# Minibinder variants against bacterial dihydrofolate reductase

Target, bacterial dihydrofolate reductase: MGVSISLVVAAATNNAIGKDGKMPWHLPNDMKHFKNVTWGMPVVMGRKTFESLGKVLPGRKNIVISRQSGWQVEGTVGVRSIDDALFVAKETDAKEIMVIGGGEIYKTLFDKAKRIYLTRVEAEPEGDTFFPSLDPKDWYLVSQKNHEADEKNAYNYSFQVWERI

Starting binder: SEEKLEELSKNMKYYNKEFVKAFLKGLRKKVGEDKKPTKEDVEEYVDEKGEELGYSEEEKEELKKMLLVMLQ

This is the structural model for those sequences.
Amino acid sequence: MGVSISLVVAAATNNAIGKDGKMPWHLPNDMKHFKNVTWGMPVVMGRKTFESLGKVLPGRKNIVISRQSGWQVEGTVGVRSIDDALFVAKETDAKEIMVIGGGEIYKTLFDKAKRIYLTRVEAEPEGDTFFPSLDPKDWYLVSQKNHEADEKNAYNYSFQVWERI
Amino acid sequence: SEEKLEELSKNMKYYNKEFVKAFLKGLRKKVGEDKKPTKEDVEEYVDEKGEELGYSEEEKEELKKMLLVMLQ
């Protein structure tokens, strides 16, 4: 039975995840990784995160949290609260609910999450939105795959999977 | 019907067609997929789940209305 909540996030070494509503980097390989990791699962996000993506993510149920009355976008399920988002996600019968931001939603669901797909970006940008630190007493690093910067990806980064102990 | 629900949802305060469709899926699981939910089934389910989700009485009434239209 059990459905689990997973967070999918890219965070710098200083834990920054955003500034002025945008990611402080452009990493095409992280965007590809994010799409692969979330494929086929319900994705839960805030309205600002949805607008940053600029499109409905194919192959998965897009659940968008907005307090704006009457918010509707074709291809998505608009909801007014995190609890409504989780209700909709659970009705898909998927094994994982993929939370993809933003910062307030990560913060609210952090204690309920059992897995984090973390892209660690080797940068220390100025940020106004941060991801919580992972206490090693609470979280275990399951895997890590390191990548060097290249012509299209300006920073070194690693794809990490963390699970709650 | 979805057509009537789509038109109705344009004037609703709290819920939209896609959320109502997800809520109906949960109702059908409770009642049994081979049965048509009754008005009483809708009211009981909305009251129960609305309490769990923290809905006001006005919110519950809108949701009941939208579900009943969908089931026509």

All structures and binding effects described here are predicted by computation, and none has been measured in a laboratory.

## The binder's outer helices

The first variant, E59D, shortens a glutamate in binder helix 4 that forms a salt bridge with target R80. Its predicted association with the target is disfavored relative to the incumbent (the best design so far, here the starting binder). D59 still pairs with R80, and binder N16 gains contact with target G78. The shorter acid may reach the arginine with poorer geometry.

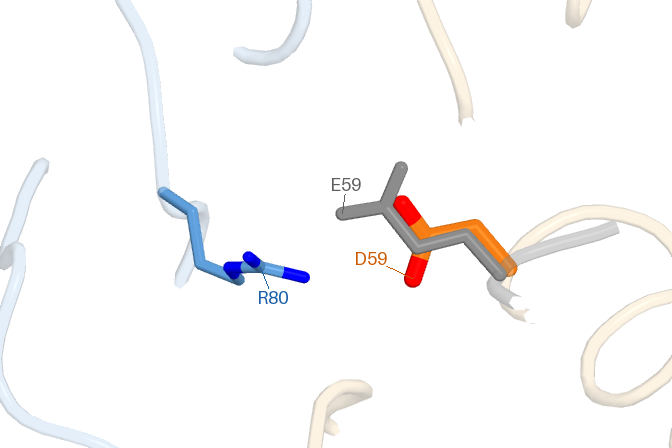
E59D beside target R80, with the old side chain in gray, the new one in orange and target residues in blue. These views use one predicted model apiece and draw its polar contacts as dashes; the description keeps to bonds found in a majority of the models.

S9P replaces a serine in binder helix 1 that has no consistent contact with the target. With S9P, the binder is predicted to hold the target less firmly. Proline makes no lasting contact either, and binder Y14 stops resting against target R80. Lacking a backbone NH, proline may distort the helix and shift the following loop.

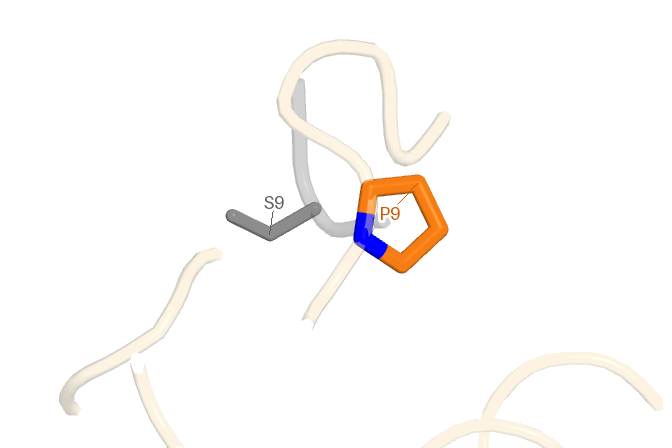
S9P, with the old binder superimposed on the new pose and no target residue near enough to draw.

## Helix 2 and the loop before it

G26A adds a methyl group in binder helix 2, where glycine only grazes target E91. The change increases the binder's predicted affinity, and this variant becomes the incumbent. A26 sits against target F87 and E91, although binder K25 stops leaning on E91. Alanine probably fills a small gap, and it also suits a helix better than glycine does.

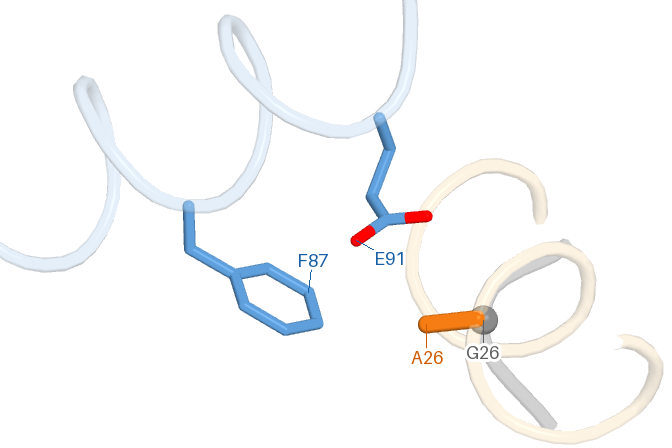
G26A with target F87 and E91.

N16S+Q72E changes a binder loop asparagine that hydrogen-bonds to the backbone of target G78, along with the binder's own C-terminal glutamine, which has no regular target contact. The pair is expected to strengthen the complex, and both replacements are carried forward. S16 keeps the hydrogen bond and nestles against target Q72 and G78, while binder E72 remains uninvolved. The backbones of binder K13 and K17 gain hydrogen bonds to target S69 and Q72, respectively. Serine may let the loop settle closer, but neither replacement is tested alone.

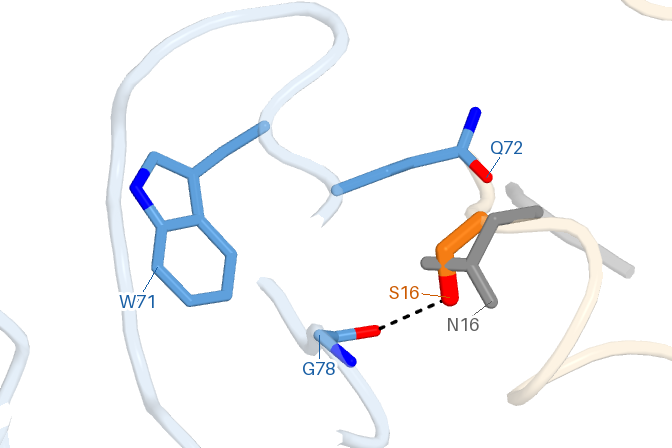
N16S with target W71, Q72 and G78.

K13H+E18Y alters binder K13, whose backbone bonds to target S69, and E18, which lies against target V77. For this variant, the modelled association is less favorable than the incumbent's. H13 keeps the backbone bond, and Y18 spreads across target Q72, V73, E74 and V77. The wider contact does not explain the loss, which could come from either replacement.

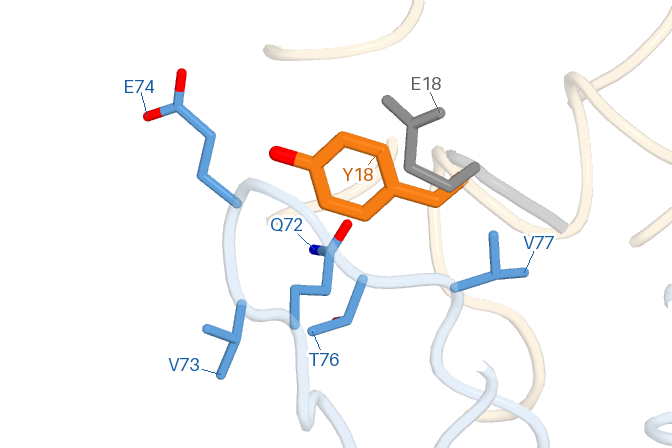
E18Y with target Q72, V73, E74, T76 and V77.

## Around target F87

A26Y+K49Y puts tyrosines in place of binder A26, which touches target F87 and E91, and K49, which lies against F87 from helix 3. The binder is predicted to hold the target far less firmly. Its placement is too uncertain for new contacts to be assigned. Two large rings may overcrowd F87, though their separate effects are unknown.

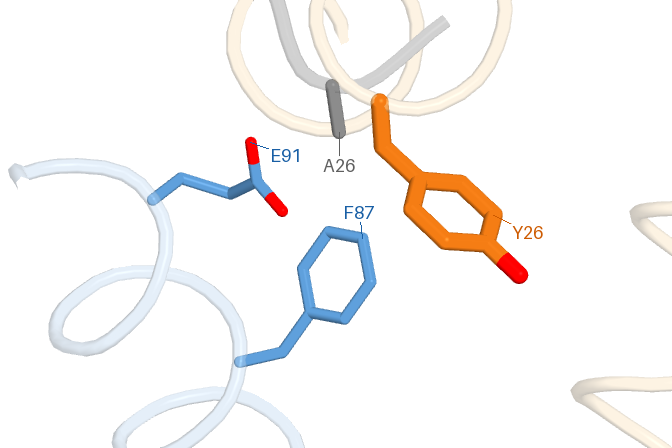
A26Y with target F87 and E91.

Y45W enlarges a ring in binder helix 3 that only brushes target F87. The change decreases predicted affinity. W45 makes fuller contact with F87, but binder K49 loses its own. The bulky indole may simply displace a useful neighbor.

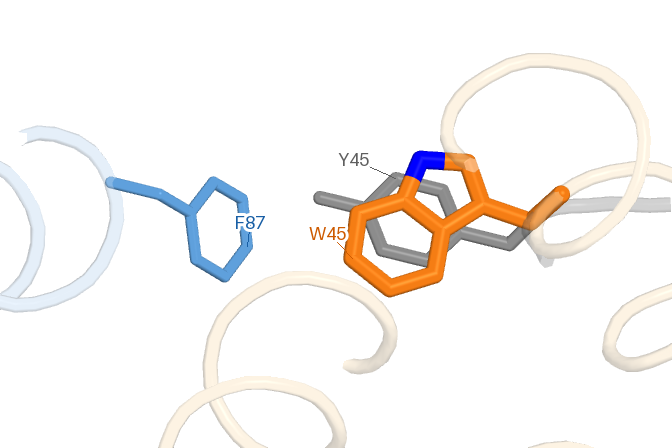
Y45W with target F87.

F23V removes a ring in binder helix 2 that rests against target F87. This is expected to weaken the complex. V23 still reaches F87, while binder K49 again loses touch with it. Valine probably fills less of the hydrophobic space around the target ring.

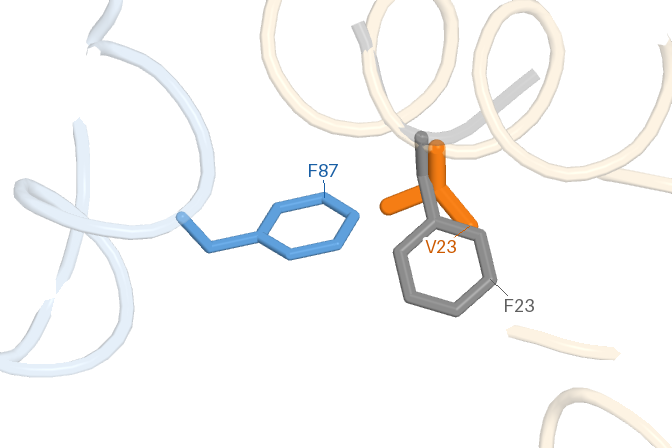
F23V with target F87.

F19Y adds a hydroxyl to the helix 2 phenylalanine that covers target V79, D84, F87 and V88. The predicted association is on par with that of the incumbent, which stays in place. Y19 meets the same residues, suggesting that the ring does the work and the hydroxyl is merely tolerated.

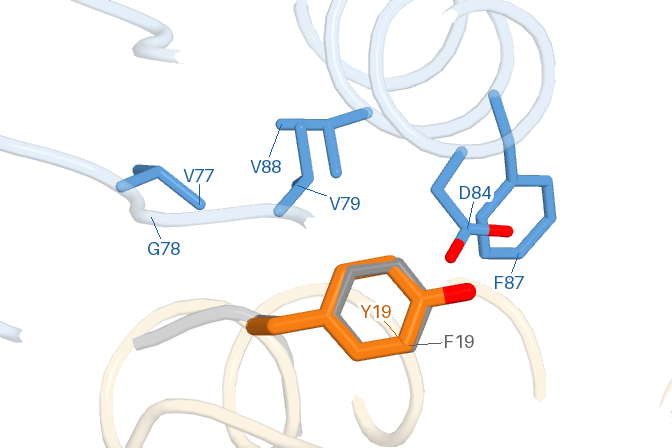
F19Y with target V77, G78, V79, D84, F87 and V88.

## Target D84, V88 and E91

Y55I replaces a binder loop tyrosine that both lies against target D84 and hydrogen-bonds to it. With Y55I, the modelled grip on the target is much weaker. I55 hardly reaches D84 and has no side-chain donor. The likely cost is a carboxylate left at the interface without its polar partner, together with the lost ring contact.

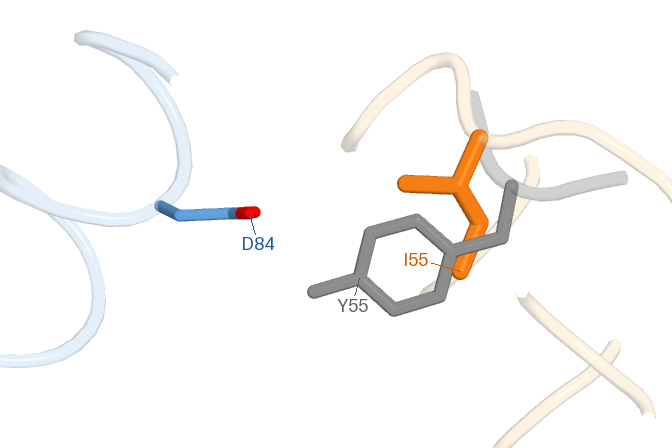
Y55I with target D84.

K17N+K29I replaces two lysines in binder helix 2: K17 bonds through its backbone to target Q72, and K29 forms salt bridges with target E91 and D93. Together the changes lower predicted affinity. N17 preserves the backbone bond, whereas I29 only skims E91. Lost charge pairing is the likelier cause, although the variant does not isolate it.

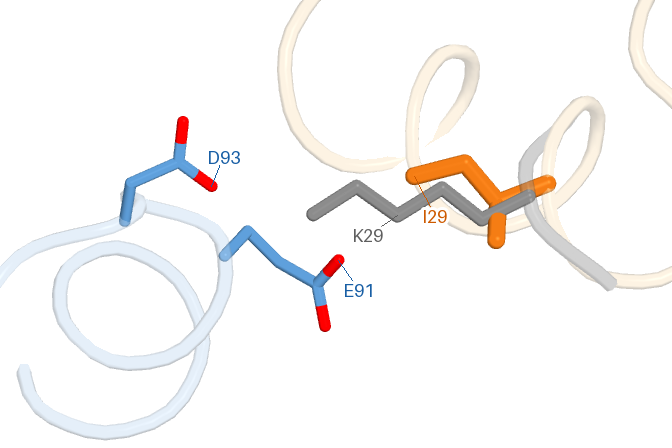
K29I with target E91 and D93.

F19H puts a smaller, more polar ring where the binder's phenylalanine meets target V79, D84, F87 and V88. It is expected to leave the complex about as stable, and the incumbent stays. H19 retains V79 and D84 but loses F87 and V88. A flat ring over the first two residues may be enough.

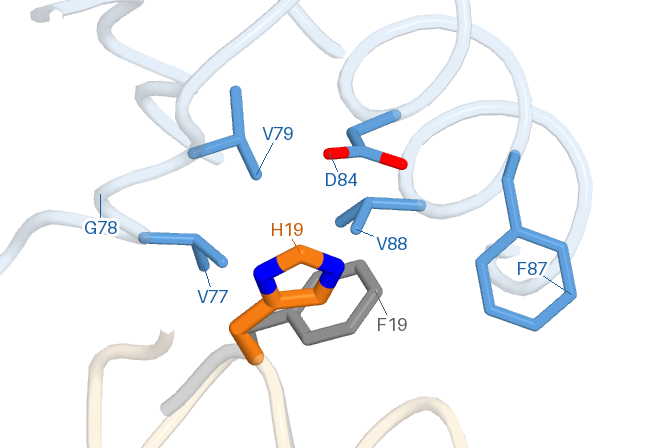
F19H with target V77, G78, V79, D84, F87 and V88.

A22L enlarges an alanine in binder helix 2 that touches target V88. The computed association roughly matches the incumbent's, so leucine is not adopted. L22 keeps V88 and extends to target V77. Any benefit from that contact may be offset by the cost of accommodating a longer side chain.

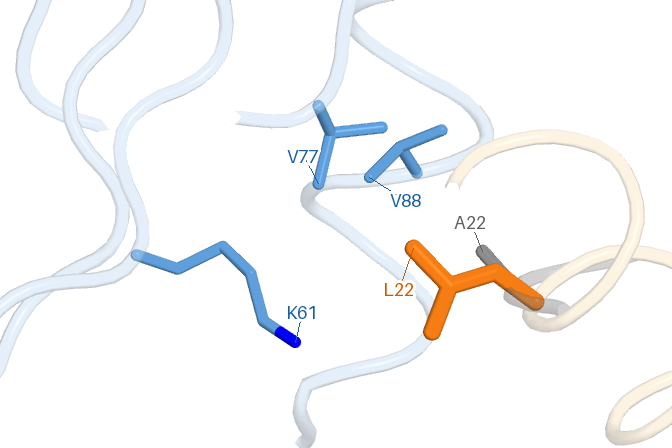
A22L with target K61, V77 and V88.

A22V gives the same alanine, next to target V88, a compact branched replacement. With A22V, the binder is predicted to hold the target more firmly, making this the new incumbent. V22 contacts target V88 and E91. Binder S9 gains a hydrogen bond to target Q72, while K29 gives up its salt bridge to target D93. Branching near the backbone may fill this space more snugly than alanine or leucine can.

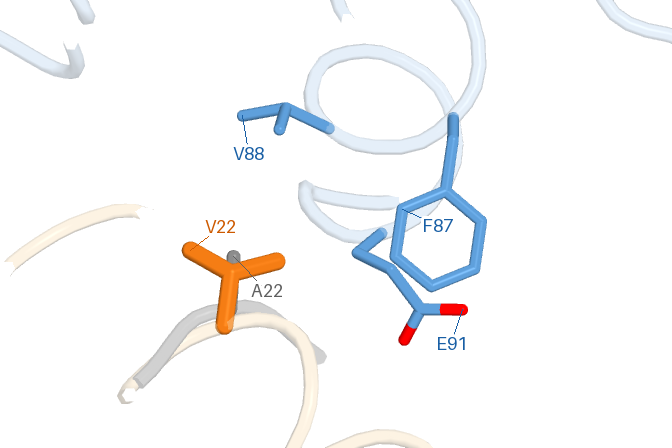
A22V with target F87, V88 and E91.

F19T exchanges the binder ring over target V79, D84, F87 and V88 for a small polar side chain. The change sharply decreases predicted affinity. T19 loses those contacts and instead hydrogen-bonds to the backbone of target G78. Binder Y14 also leaves target R80, and S9 now bonds to target Q72 through its backbone. Since tyrosine and histidine are tolerated, the missing ring is the probable cause.

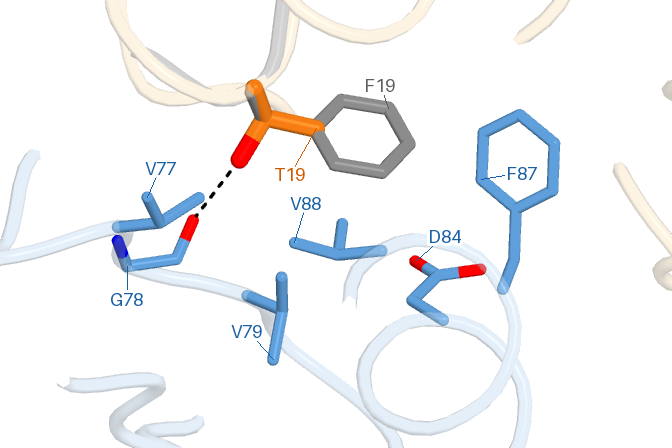
F19T with target V77, G78, V79, D84, F87 and V88.

## The target loop from S69 to Q72

K13E reverses the charge of a binder loop residue that, in the current incumbent, makes a backbone-to-backbone hydrogen bond with target G70. It is expected to weaken the complex. The backbone of E13 bonds to target S69 instead. The loop may shift or the charge may be less suitable, but the contacts give no clear explanation.

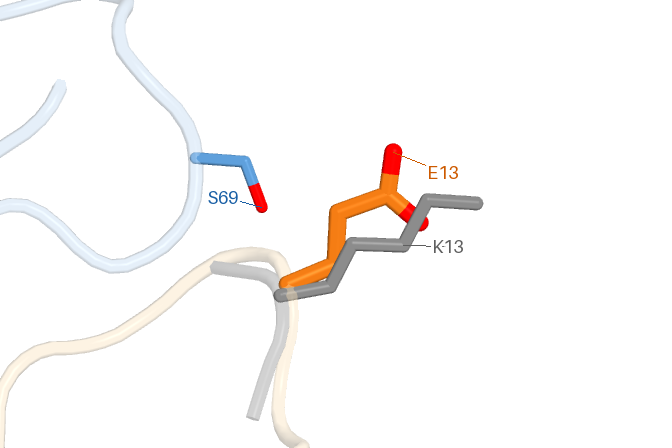
K13E with target S69.

K10Q+S16E changes binder K10, which is in marginal contact with target Q72, and S16, which touches target Q72 and G78 and bonds to the G78 backbone. The predicted association is disfavored relative to the incumbent. Q10 has no persistent contact, while E16 keeps the serine's interactions. Binder S9 and K17 lose their hydrogen bonds to target Q72, although K29 regains target D93. The longer glutamate may push the loops apart, but K10Q could also contribute.

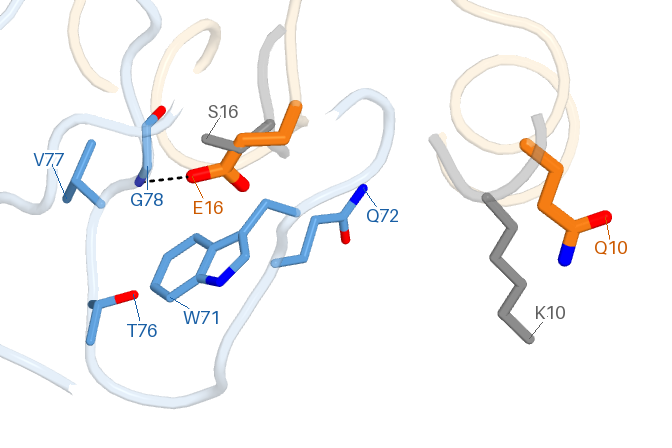
S16E and K10Q with target W71, Q72, T76, V77 and G78.

## Target F87 and its neighbors

A26L+E59D enlarges the binder alanine against target F87 and shortens the glutamate paired with target R80. The binder is predicted to hold the target much less firmly. L26 touches F87 and E91, and D59 keeps its salt bridge, but binder K29 loses its bridge to target E91 and K49 leaves F87. E59D alone costs less in the starting binder, so crowding by leucine probably adds to the loss.

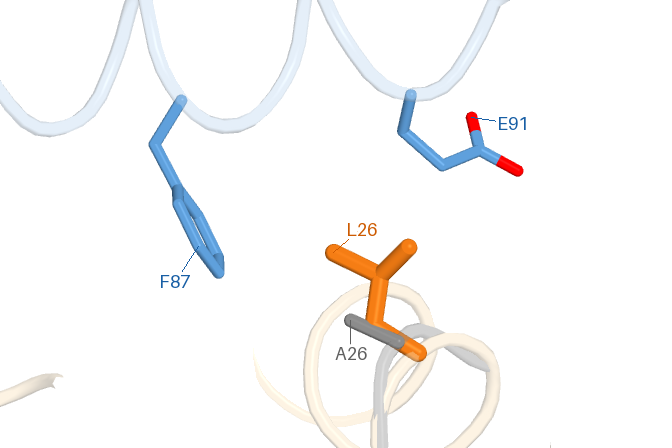
A26L with target F87 and E91.

E18D+L53W shortens binder E18, which rests on target V77, and enlarges L53, which meets target D83 and F87 from helix 3. The changes reduce predicted affinity. Both new residues keep the same partners, but binder K49 loses contact with F87. Tryptophan may crowd this area, though an effect of D18 cannot be excluded.

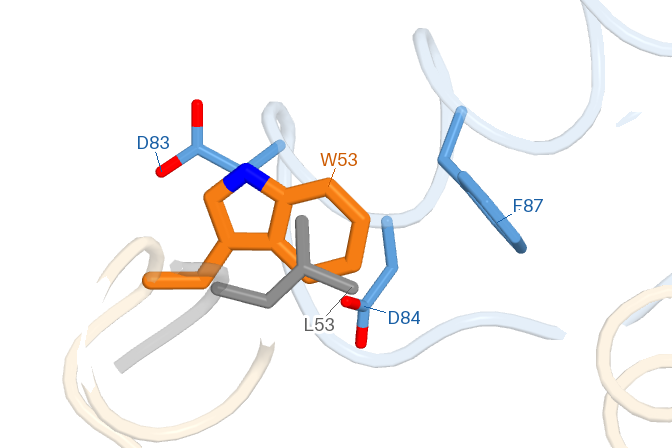
L53W with target D83, D84 and F87.

## The resulting design

The best design overall carries N16S+A22V+G26A+Q72E. It is predicted to bind far better than the starting binder, and its interface is modelled with confidence.

Final binder: SEEKLEELSKNMKYYSKEFVKVFLKALRKKVGEDKKPTKEDVEEYVDEKGEELGYSEEEKEELKKMLLVMLE

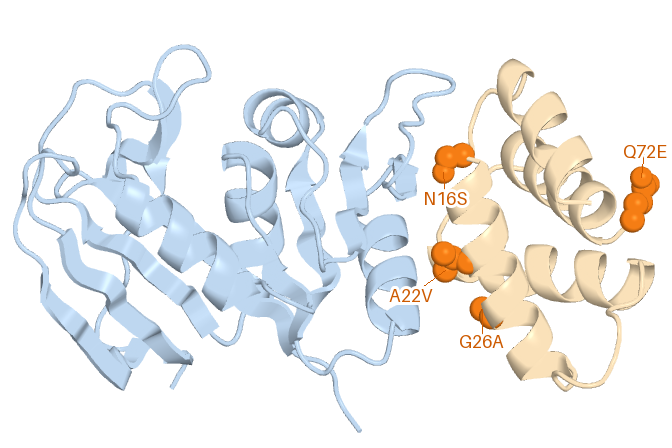
The final complex, with the target in pale blue, the binder in pale orange and the side chains that differ from the start as orange spheres.

## What this target wants from a binder

The predictions favor a closely fitted cover over target V79, F87 and V88. Binder position 19 calls for a ring, with phenylalanine, tyrosine and histidine performing similarly. Phenylalanine is preferred to valine at 23, and modest hydrophobic groups do best at 22 (valine) and 26 (alanine). Binder K49 and L53 complete the surroundings of F87. Added bulk there is best avoided, since every variant with a large replacement at 26, 45, 49 or 53 fares worse, although only Y45W is tested alone.

Around this patch, the predictions favor matched polar partners: binder Y55 for target D84, a full-length glutamate at 59 for R80 and, less certainly, lysine at 29 for E91. The bridge to target D93 appears dispensable.

Along target G70, Q72 and G78, the favored design relies on hydrogen bonds from binder S9, S16 and the backbones of K13 and K17. The predictions argue against proline at 9 and glutamate at 13, and lean toward a small polar residue at 16.